# Fitting a helical minibinder to a VOC family protein

How can a binder cover a surface that is partly greasy and partly charged? The site considered here, on a VOC family protein from Micromonospora, mixes aromatic and aliphatic side chains with prolines, glutamines and charged groups across its strands and loops. Burying nonpolar surface is generally favorable, but polar groups that lose their water need new partners.

We compare mutants of a 91-residue helical minibinder, each built from and judged against the incumbent, the best design so far. All structures and binding effects described here are computed, not measured.

Target sequence: MSSTPVTWFEISSDRPDEAQRFYADLFGWSFEEQGGPAGSYRQTTAGGERGIGGAIRGTDAGNYAIFYAEVADVAEICRRAEATGGVVVTGPVTTPAGLVRALLHDPSGNLLGVFTPPAGG

Starting binder: NEESEEEIRTYDLAMFFGLFYRGVRKLRRAIREGLPEEVGLRAIREAYFYLSLIVEYYGEEHPDIVERLLREFREIVAEWKRSRKRRKKRQ

The two are predicted to dock like this:
């Protein structure tokens, strides 16, 4: 069984312009304003070749910074998580292009994400 | 407490953007480290796959993003091809 990689991160902020400036100033991240609704997502390739990709999400739904684990089957991971002390908080959601994702709490209540990219890649 | 269709689509696009650049980073590493040709080819296929999803599902709404990503993809593939020619000449 291979080790599951962490390949994405998400920063949720109710003050996304301030958050973007903070990470740009502190870590030198460059941001691309976005392919979604104006101002909602700011993508970055944090740390360049050694880092992973992620985004700042502008929202009122709570402030957090989480990782996403890339898994083979989100539904199976959700079932196993609940059997081992975790909680499925959101999803699974299947997007139009076939990406599946969910948000979980681990047994300590920490938020994290899981996703499966579309087949064929 | 439920995501709208627009929010779902925007997040989908953001993640595909990141996965495209993961492929680009693998290719850039293959060039720099002189990794086997197959490693570079797999990275190209990975990057192109996510780029094609962006074009197919989100291209009409975001033509400037598509144009930029296509340009970046062509540039890194050209760099890879040049690196292959240089290695052949040195041998």
């Amino acid at each position: 069984m291979s080790s599951t990689p962490v390949t994405w991160f998400e920063i949720s902020s109710d003050r996304p312009d301030e958050a973007q400036r903070f990470y740009a100033d502190l870590f030198g991240w460059s941001f691309e304003e976005q392919g979604g609704p104006a101002g909602s997502y700011r993508q970055t390739t944090a740390g360049g070749e050694r880092g992973i990709g992620g985004a700042i999400r502008g929202t009122d739904a709570g402030n957090y910074a989480i990782f996403y684990a890339e898994v083979a089957d989100v539904a199976e991971i959700c079932r196993r998580a609940e059997a081992t002390g975790g909680v499925v908080v959101t999803g699974p959601v299947t997007t139009p292009a076939g990406l599946v994702r969910a948000l979980l709490h681990d047994p300590s209540g920490n938020l994290l994400g899981v996703f499966t990219p579309p087949a064929g890649g | 407490n439920e995501e709208s269709e627009e929010e779902i689509r925007t997040y989908d696009l953001a993640m595909f953007f990141g996965l495209f650049y993961r492929g680009v980073r693998k290719l850039r590493r293959a060039i720099r480290e002189g990794l086997p040709e197959e490693v570079g080819l797999r990275a190209i296929r990975e990057a192109y796959f996510y780029l094609s999803l962006i074009v197919e599902y989100y291209g009409e709404e975001h033509p400037d993003i598509v144009e930029r990503l296509l340009r970046e993809f062509r540039e890194i593939v050209a760099e890879w091809k040049r690196s292959r020619k240089r290695r052949k000449k040195r041998q």

## 1. R28Y

Arg28, in the binder's first helix, lies against target Glu49. Tyrosine replaces its positive charge with an aromatic ring.

The substitution is predicted to be harmless, but no improvement, so the starting design stays. Tyr28 still touches Glu49, suggesting that this contact does not require a charge.

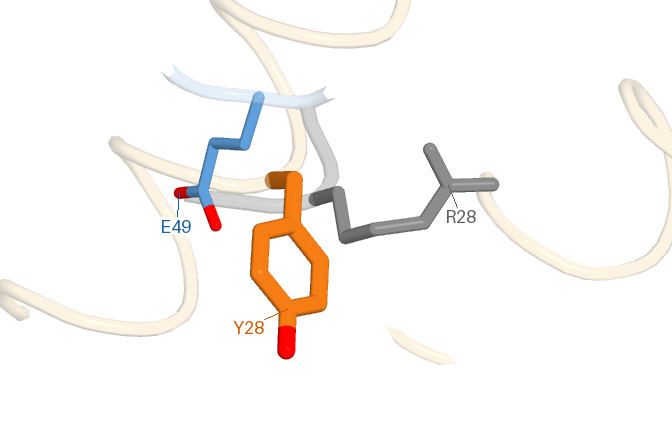
R28Y beside target Glu49, with the old side chain gray, the new one orange and the target residue blue. Only one of the repeated predictions is pictured each time, with dashes for its possible hydrogen bonds; a bond that most other predictions lack is treated as absent in the text.

## 2. R25Q and L53W

Binder Arg25, in helix 1, contacts target Thr45 and Glu49, while Leu53, in helix 2, rests on target Pro118. They become glutamine and tryptophan.

Predicted affinity falls, and the pair is dropped. The model cannot place this mutant reliably. Tryptophan might crowd the target's loop, but neither substitution can be blamed individually.

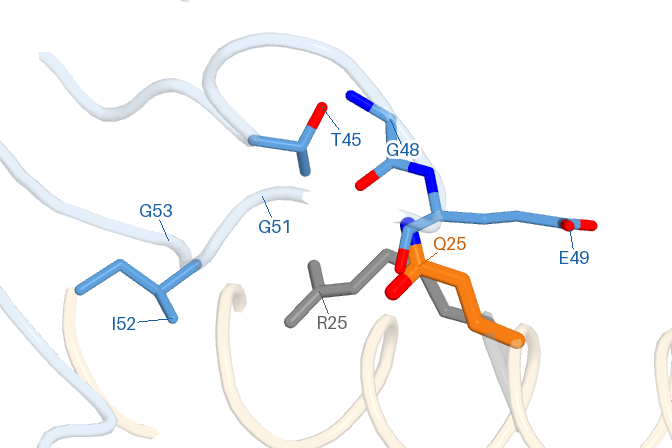
R25Q, with target residues including Thr45, Gly48 and Glu49.

## 3. F17R

Phe17, in binder helix 1, holds its ring against target Glu32 and Gln43. This mutant puts arginine there.

The modelled interaction gets stronger, and F17R joins the incumbent. Arg17 forms a salt bridge with Glu32 while still touching Gln43. Nearby, the backbone of binder Ala14 gains hydrogen bonds to target Gln34 and Gln43. Arginine probably suits this polar patch because it gives the carboxylate a charged partner, which phenylalanine cannot.

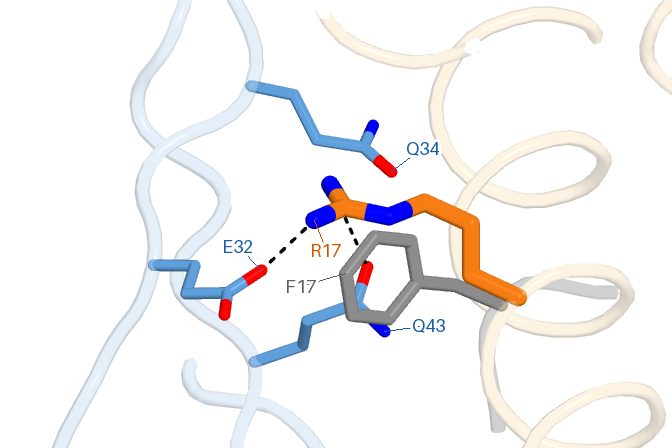
F17R among target Glu32, Gln34 and Gln43.

## 4. R25N

Binder Arg25, which reaches target Thr45 and Glu49, becomes the shorter, neutral asparagine.

Predicted affinity is about level, and the incumbent keeps arginine. Asn25 touches Glu49 and hydrogen-bonds to the backbone of target Gly48, while binder Tyr21 takes up contact with Thr45. These gains may offset what is lost.

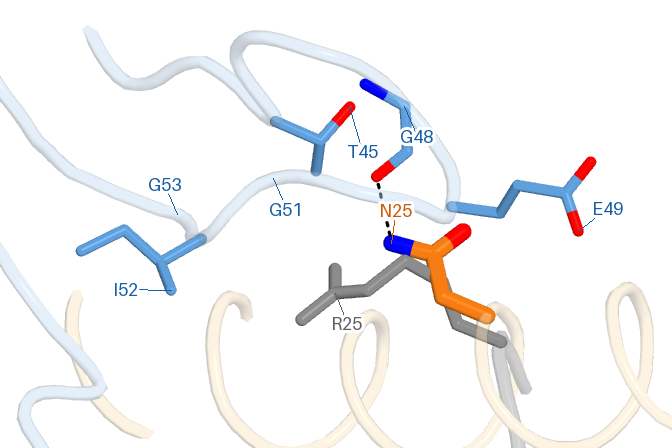
R25N near target Thr45, Gly48 and Glu49.

## 5. A14Y

Ala14, in binder helix 1, sits against target Tyr41, its backbone hydrogen-bonded to target Gln34 and Gln43. Tyrosine adds a phenol ring to its small side chain.

By the model, this mutant is far less likely to bind, and it is discarded. No dependable bound arrangement emerges. A plausible reading is that the helix runs too close to the target here to admit a ring.

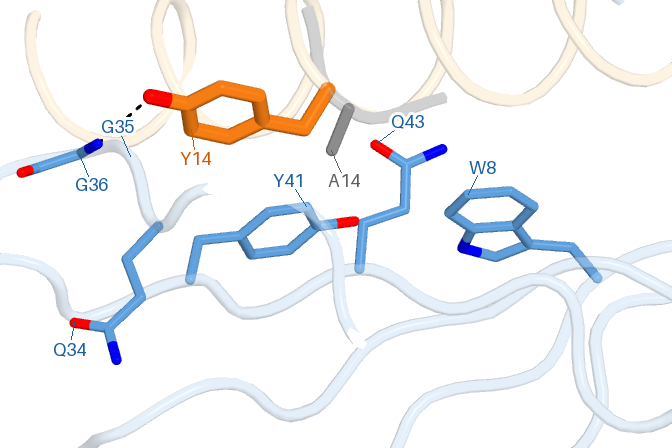
A14Y, with target residues including Trp8, Gln34, Tyr41 and Gln43.

## 6. N1S

Serine replaces Asn1, which lies in the binder's opening loop and has no lasting contact with the target.

The predicted effect is neutral, so the incumbent stands. Ser1 finds no steady partner either, as might be expected at a loose chain end.

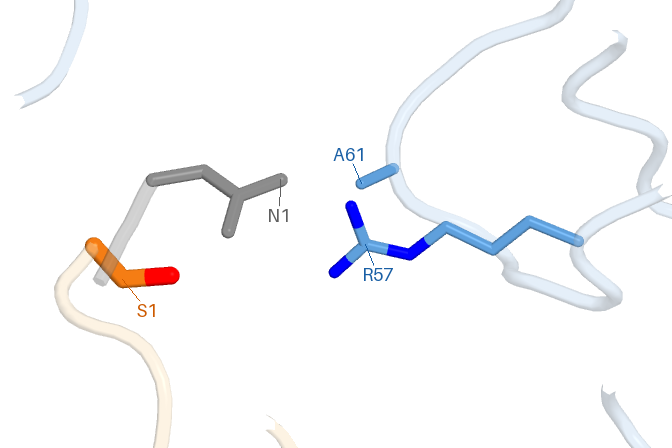
N1S, shown with target Arg57 and Ala61.

## 7. A14S and R22E

Binder Ala14, beside target Tyr41, gains a hydroxyl. Farther along helix 1, Arg22, which forms a salt bridge with target Glu70, becomes glutamate.

The modelled interaction gets much weaker, and neither substitution is kept. Ser14 preserves the Tyr41 contact and the backbone hydrogen bonds. Glu22 touches target Thr7 but brings a negative charge close to Glu70. Turning attraction into repulsion is the likelier cause, although a cost from serine cannot be excluded.

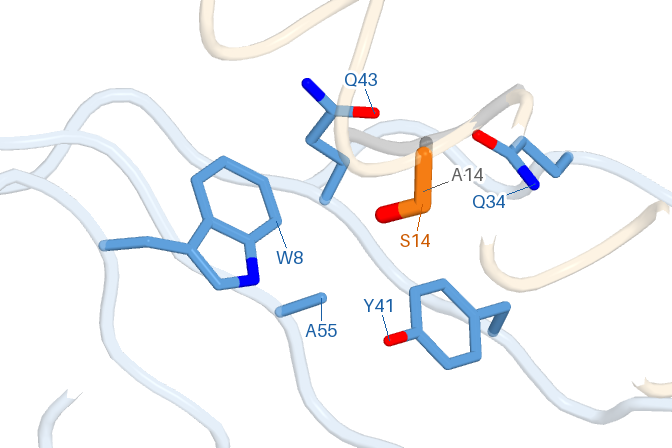
A14S, with target residues including Gln34, Tyr41 and Gln43.

## 8. R32K

Arg32, in binder helix 1, forms a salt bridge with target Glu49. Lysine offers the same charge on a smaller end group.

This mutant is about as likely to bind, by the model, and is not adopted. Lys32 maintains the bridge, so either basic residue seems adequate.

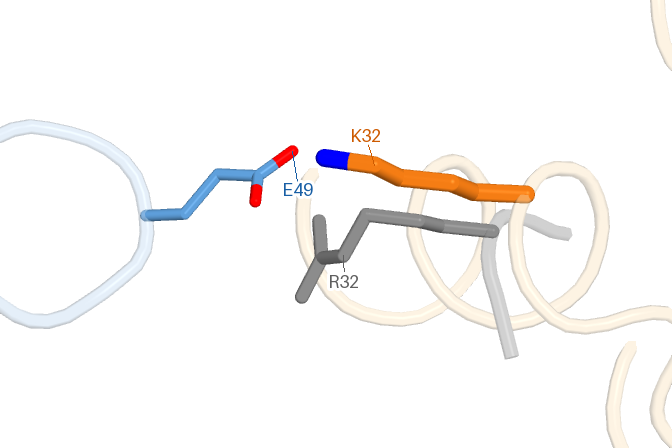
R32K beside target Glu49.

## 9. R25D

Aspartate replaces binder Arg25, reversing the charge next to target Thr45 and Glu49.

The substitution is predicted to be harmful and is left behind. Asp25 still touches Glu49. Because the similarly sized asparagine is tolerated, the probable trouble is an acid placed beside an acidic target residue.

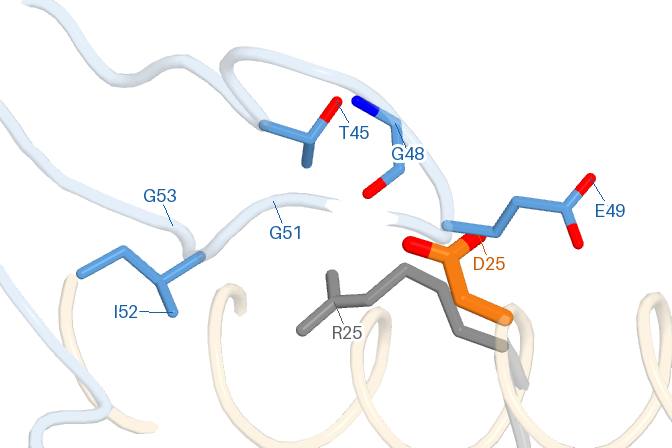
R25D near target Thr45, Gly48 and Glu49.

## 10. E46N

Glu46, in binder helix 2, only grazes target Gly121. Here it becomes asparagine.

Predicted affinity hardly moves, and the incumbent is unchanged. Asn46 settles against Gly121, but contact with the last residue of the target chain may be worth little.

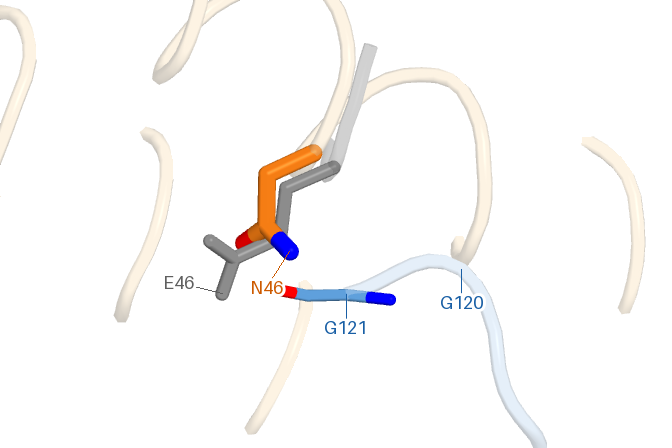
E46N beside target Gly120 and Gly121.

## 11. I8R and L53A

Ile8, in binder helix 1, covers target Val93 and Thr95 and becomes arginine. Binder Leu53, which in this incumbent just brushes target Ala97 and Pro118, shrinks to alanine.

The predicted effect is negative, and the mutant is set aside. Arg8 retains Val93, loses Thr95 and approaches the like charge of target Arg101. Ala53 makes no stable contact. Repulsion, lost nonpolar contact or both could outweigh a new salt bridge between binder Asp12 and Arg101.

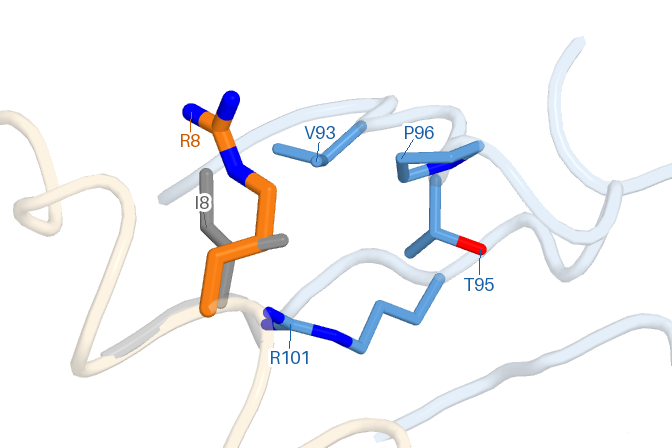
I8R among target Val93, Thr95, Pro96 and Arg101.

## 12. Y57A

Tyr57, in binder helix 2, lies across target Pro96 and Ala97. Alanine removes its ring.

The modelled interaction gets weaker, so tyrosine stays. Ala57 no longer holds contact with the target. Aromatic rings often stack favorably on proline, and losing that arrangement probably explains the decline.

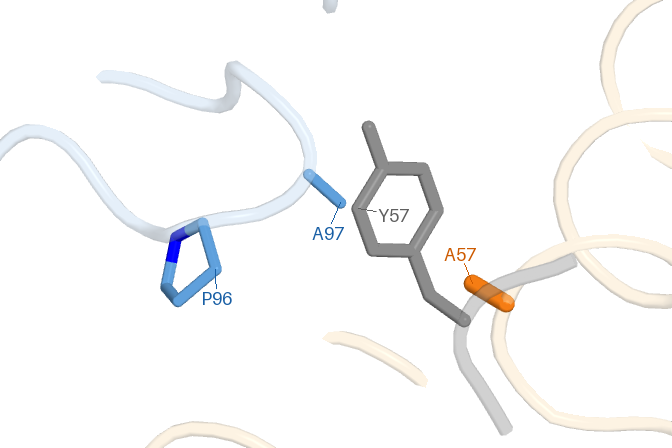
Y57A beside target Pro96 and Ala97.

## 13. R17N

Binder Arg17 pairs with the charge of target Glu32 and touches target Gln43. Asparagine keeps the position polar but makes it shorter and neutral.

Predicted affinity falls, and arginine is retained. Asn17 still touches Gln43 and hydrogen-bonds to Glu32, but the salt bridge disappears, as do the backbone hydrogen bonds from binder Ala14 to the target. Polarity alone seems insufficient without arginine's charge or reach.

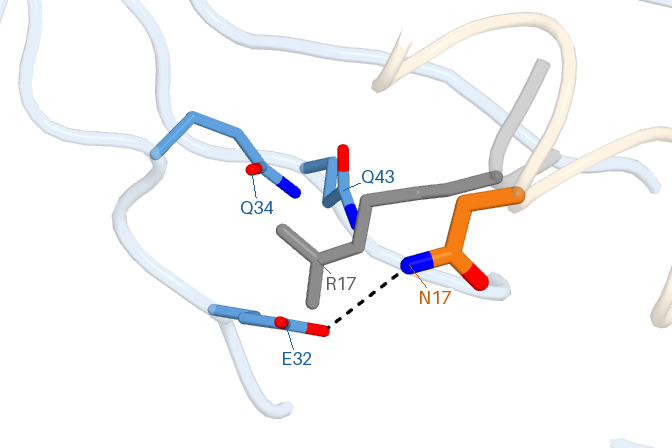
R17N among target Glu32, Gln34 and Gln43.

## 14. I8L and R22H

Binder Ile8, against target Val93 and Thr95, becomes its isomer leucine. Binder Arg22, the salt-bridge partner of target Glu70, becomes histidine.

Together they are predicted to be harmful, and both are dropped. Leu8 touches target Val93 and Pro96, while His22 only skims target Thr7, Gly51 and Ile52. Histidine is shorter than arginine and mostly uncharged, and the Glu70 bridge is gone. That loss offers an explanation shared with mutant 7, though neither mutant isolates it.

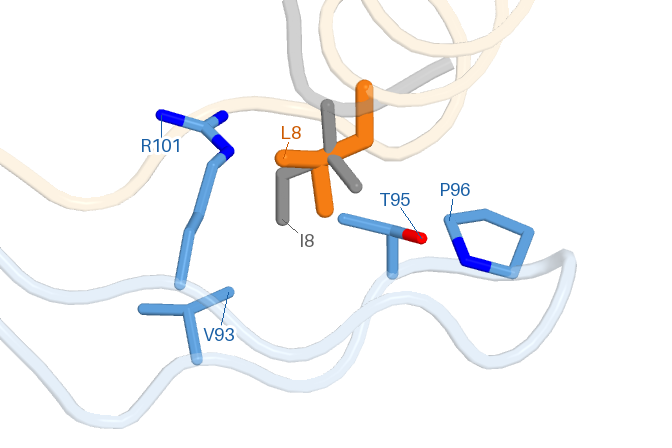
I8L among target Val93, Thr95, Pro96 and Arg101.

## 15. R25A

Binder Arg25, in contact with target Thr45 and Glu49, is trimmed to alanine.

The modelled interaction is about as strong as before, and the incumbent remains. Ala25 touches Glu49, and binder Tyr21 again picks up Thr45. A long, positive side chain appears unnecessary here.

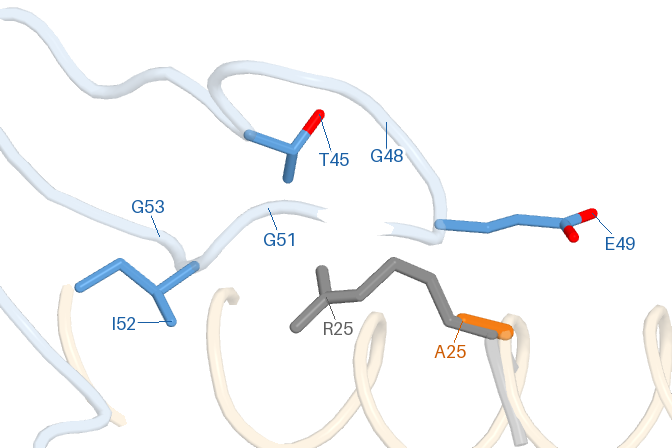
R25A near target Thr45, Gly48 and Glu49.

## 16. F16L and R25N

Phe16, in binder helix 1, contacts target Ala97, Leu99 and Pro118 and becomes leucine. Binder Arg25, beside target Thr45 and Glu49, becomes asparagine.

Predicted affinity rises sharply, and this mutant becomes the incumbent. Leu16 keeps Ala97 and Pro118 but gives up Leu99, while Asn25 touches Glu49. Elsewhere, binder Glu3 reaches target Thr90, binder Tyr11 meets target Thr95, and binder Asp12 hydrogen-bonds to the backbone of Ala97.

Since R25N alone is neutral in mutant 4, the gain points to F16L, at least when Asn25 is present. The smaller leucine may let the early part of helix 1 seat more snugly.

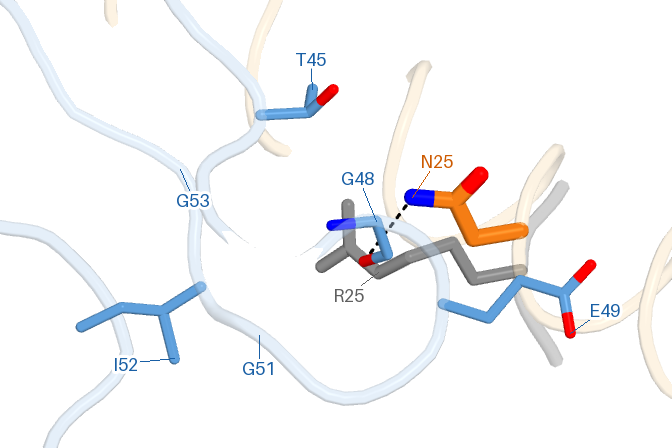
R25N, with target residues including Thr45, Gly48 and Glu49.

## What this target wants from a binder

The best design carries F16L, F17R and R25N. By the model, it is far more likely to bind than the starting design, and its interface is predicted with confidence.

Final binder: NEESEEEIRTYDLAMLRGLFYRGVNKLRRAIREGLPEEVGLRAIREAYFYLSLIVEYYGEEHPDIVERLLREFREIVAEWKRSRKRRKKRQ

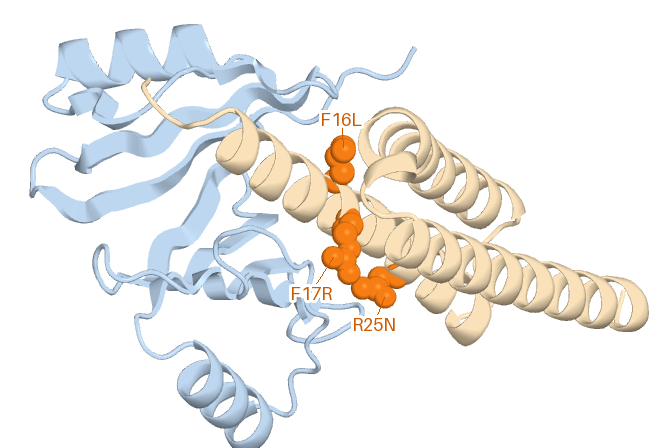
The final complex, with the target pale blue, the binder pale orange and the side chains from F16L, F17R and R25N as orange spheres.

The predictions favor an interface carried by helix 1, with a nonpolar center that fits without crowding. Binder Met15, which is never varied, touches target Trp8, Tyr68, Leu99 and Phe115. Beside it, leucine is preferred to phenylalanine at position 16, and alanine is strongly preferred to tyrosine at position 14. Helix 2 covers the target's proline-containing loops, where the model favors keeping the ring of binder Tyr57 against target Pro96 and Ala97. Binder Ile8 and Leu53 are sensible to retain, although they are changed only in double mutants.

Around this center, the predictions favor long, positive side chains that reach particular target glutamates. The clearest case is binder Arg17 with Glu32. Binder Arg22 with Glu70 has support from double mutants, and either arginine or lysine at binder position 32 can pair with Glu49. Positive charge appears optional at binder positions 25 and 28, and positions 1 and 46 tolerate the substitutions tried.

By the model, the binder should avoid bulk at position 14, loss of the arginine at 17, an acid at 25 and probably at 22, and removal of the ring at 57.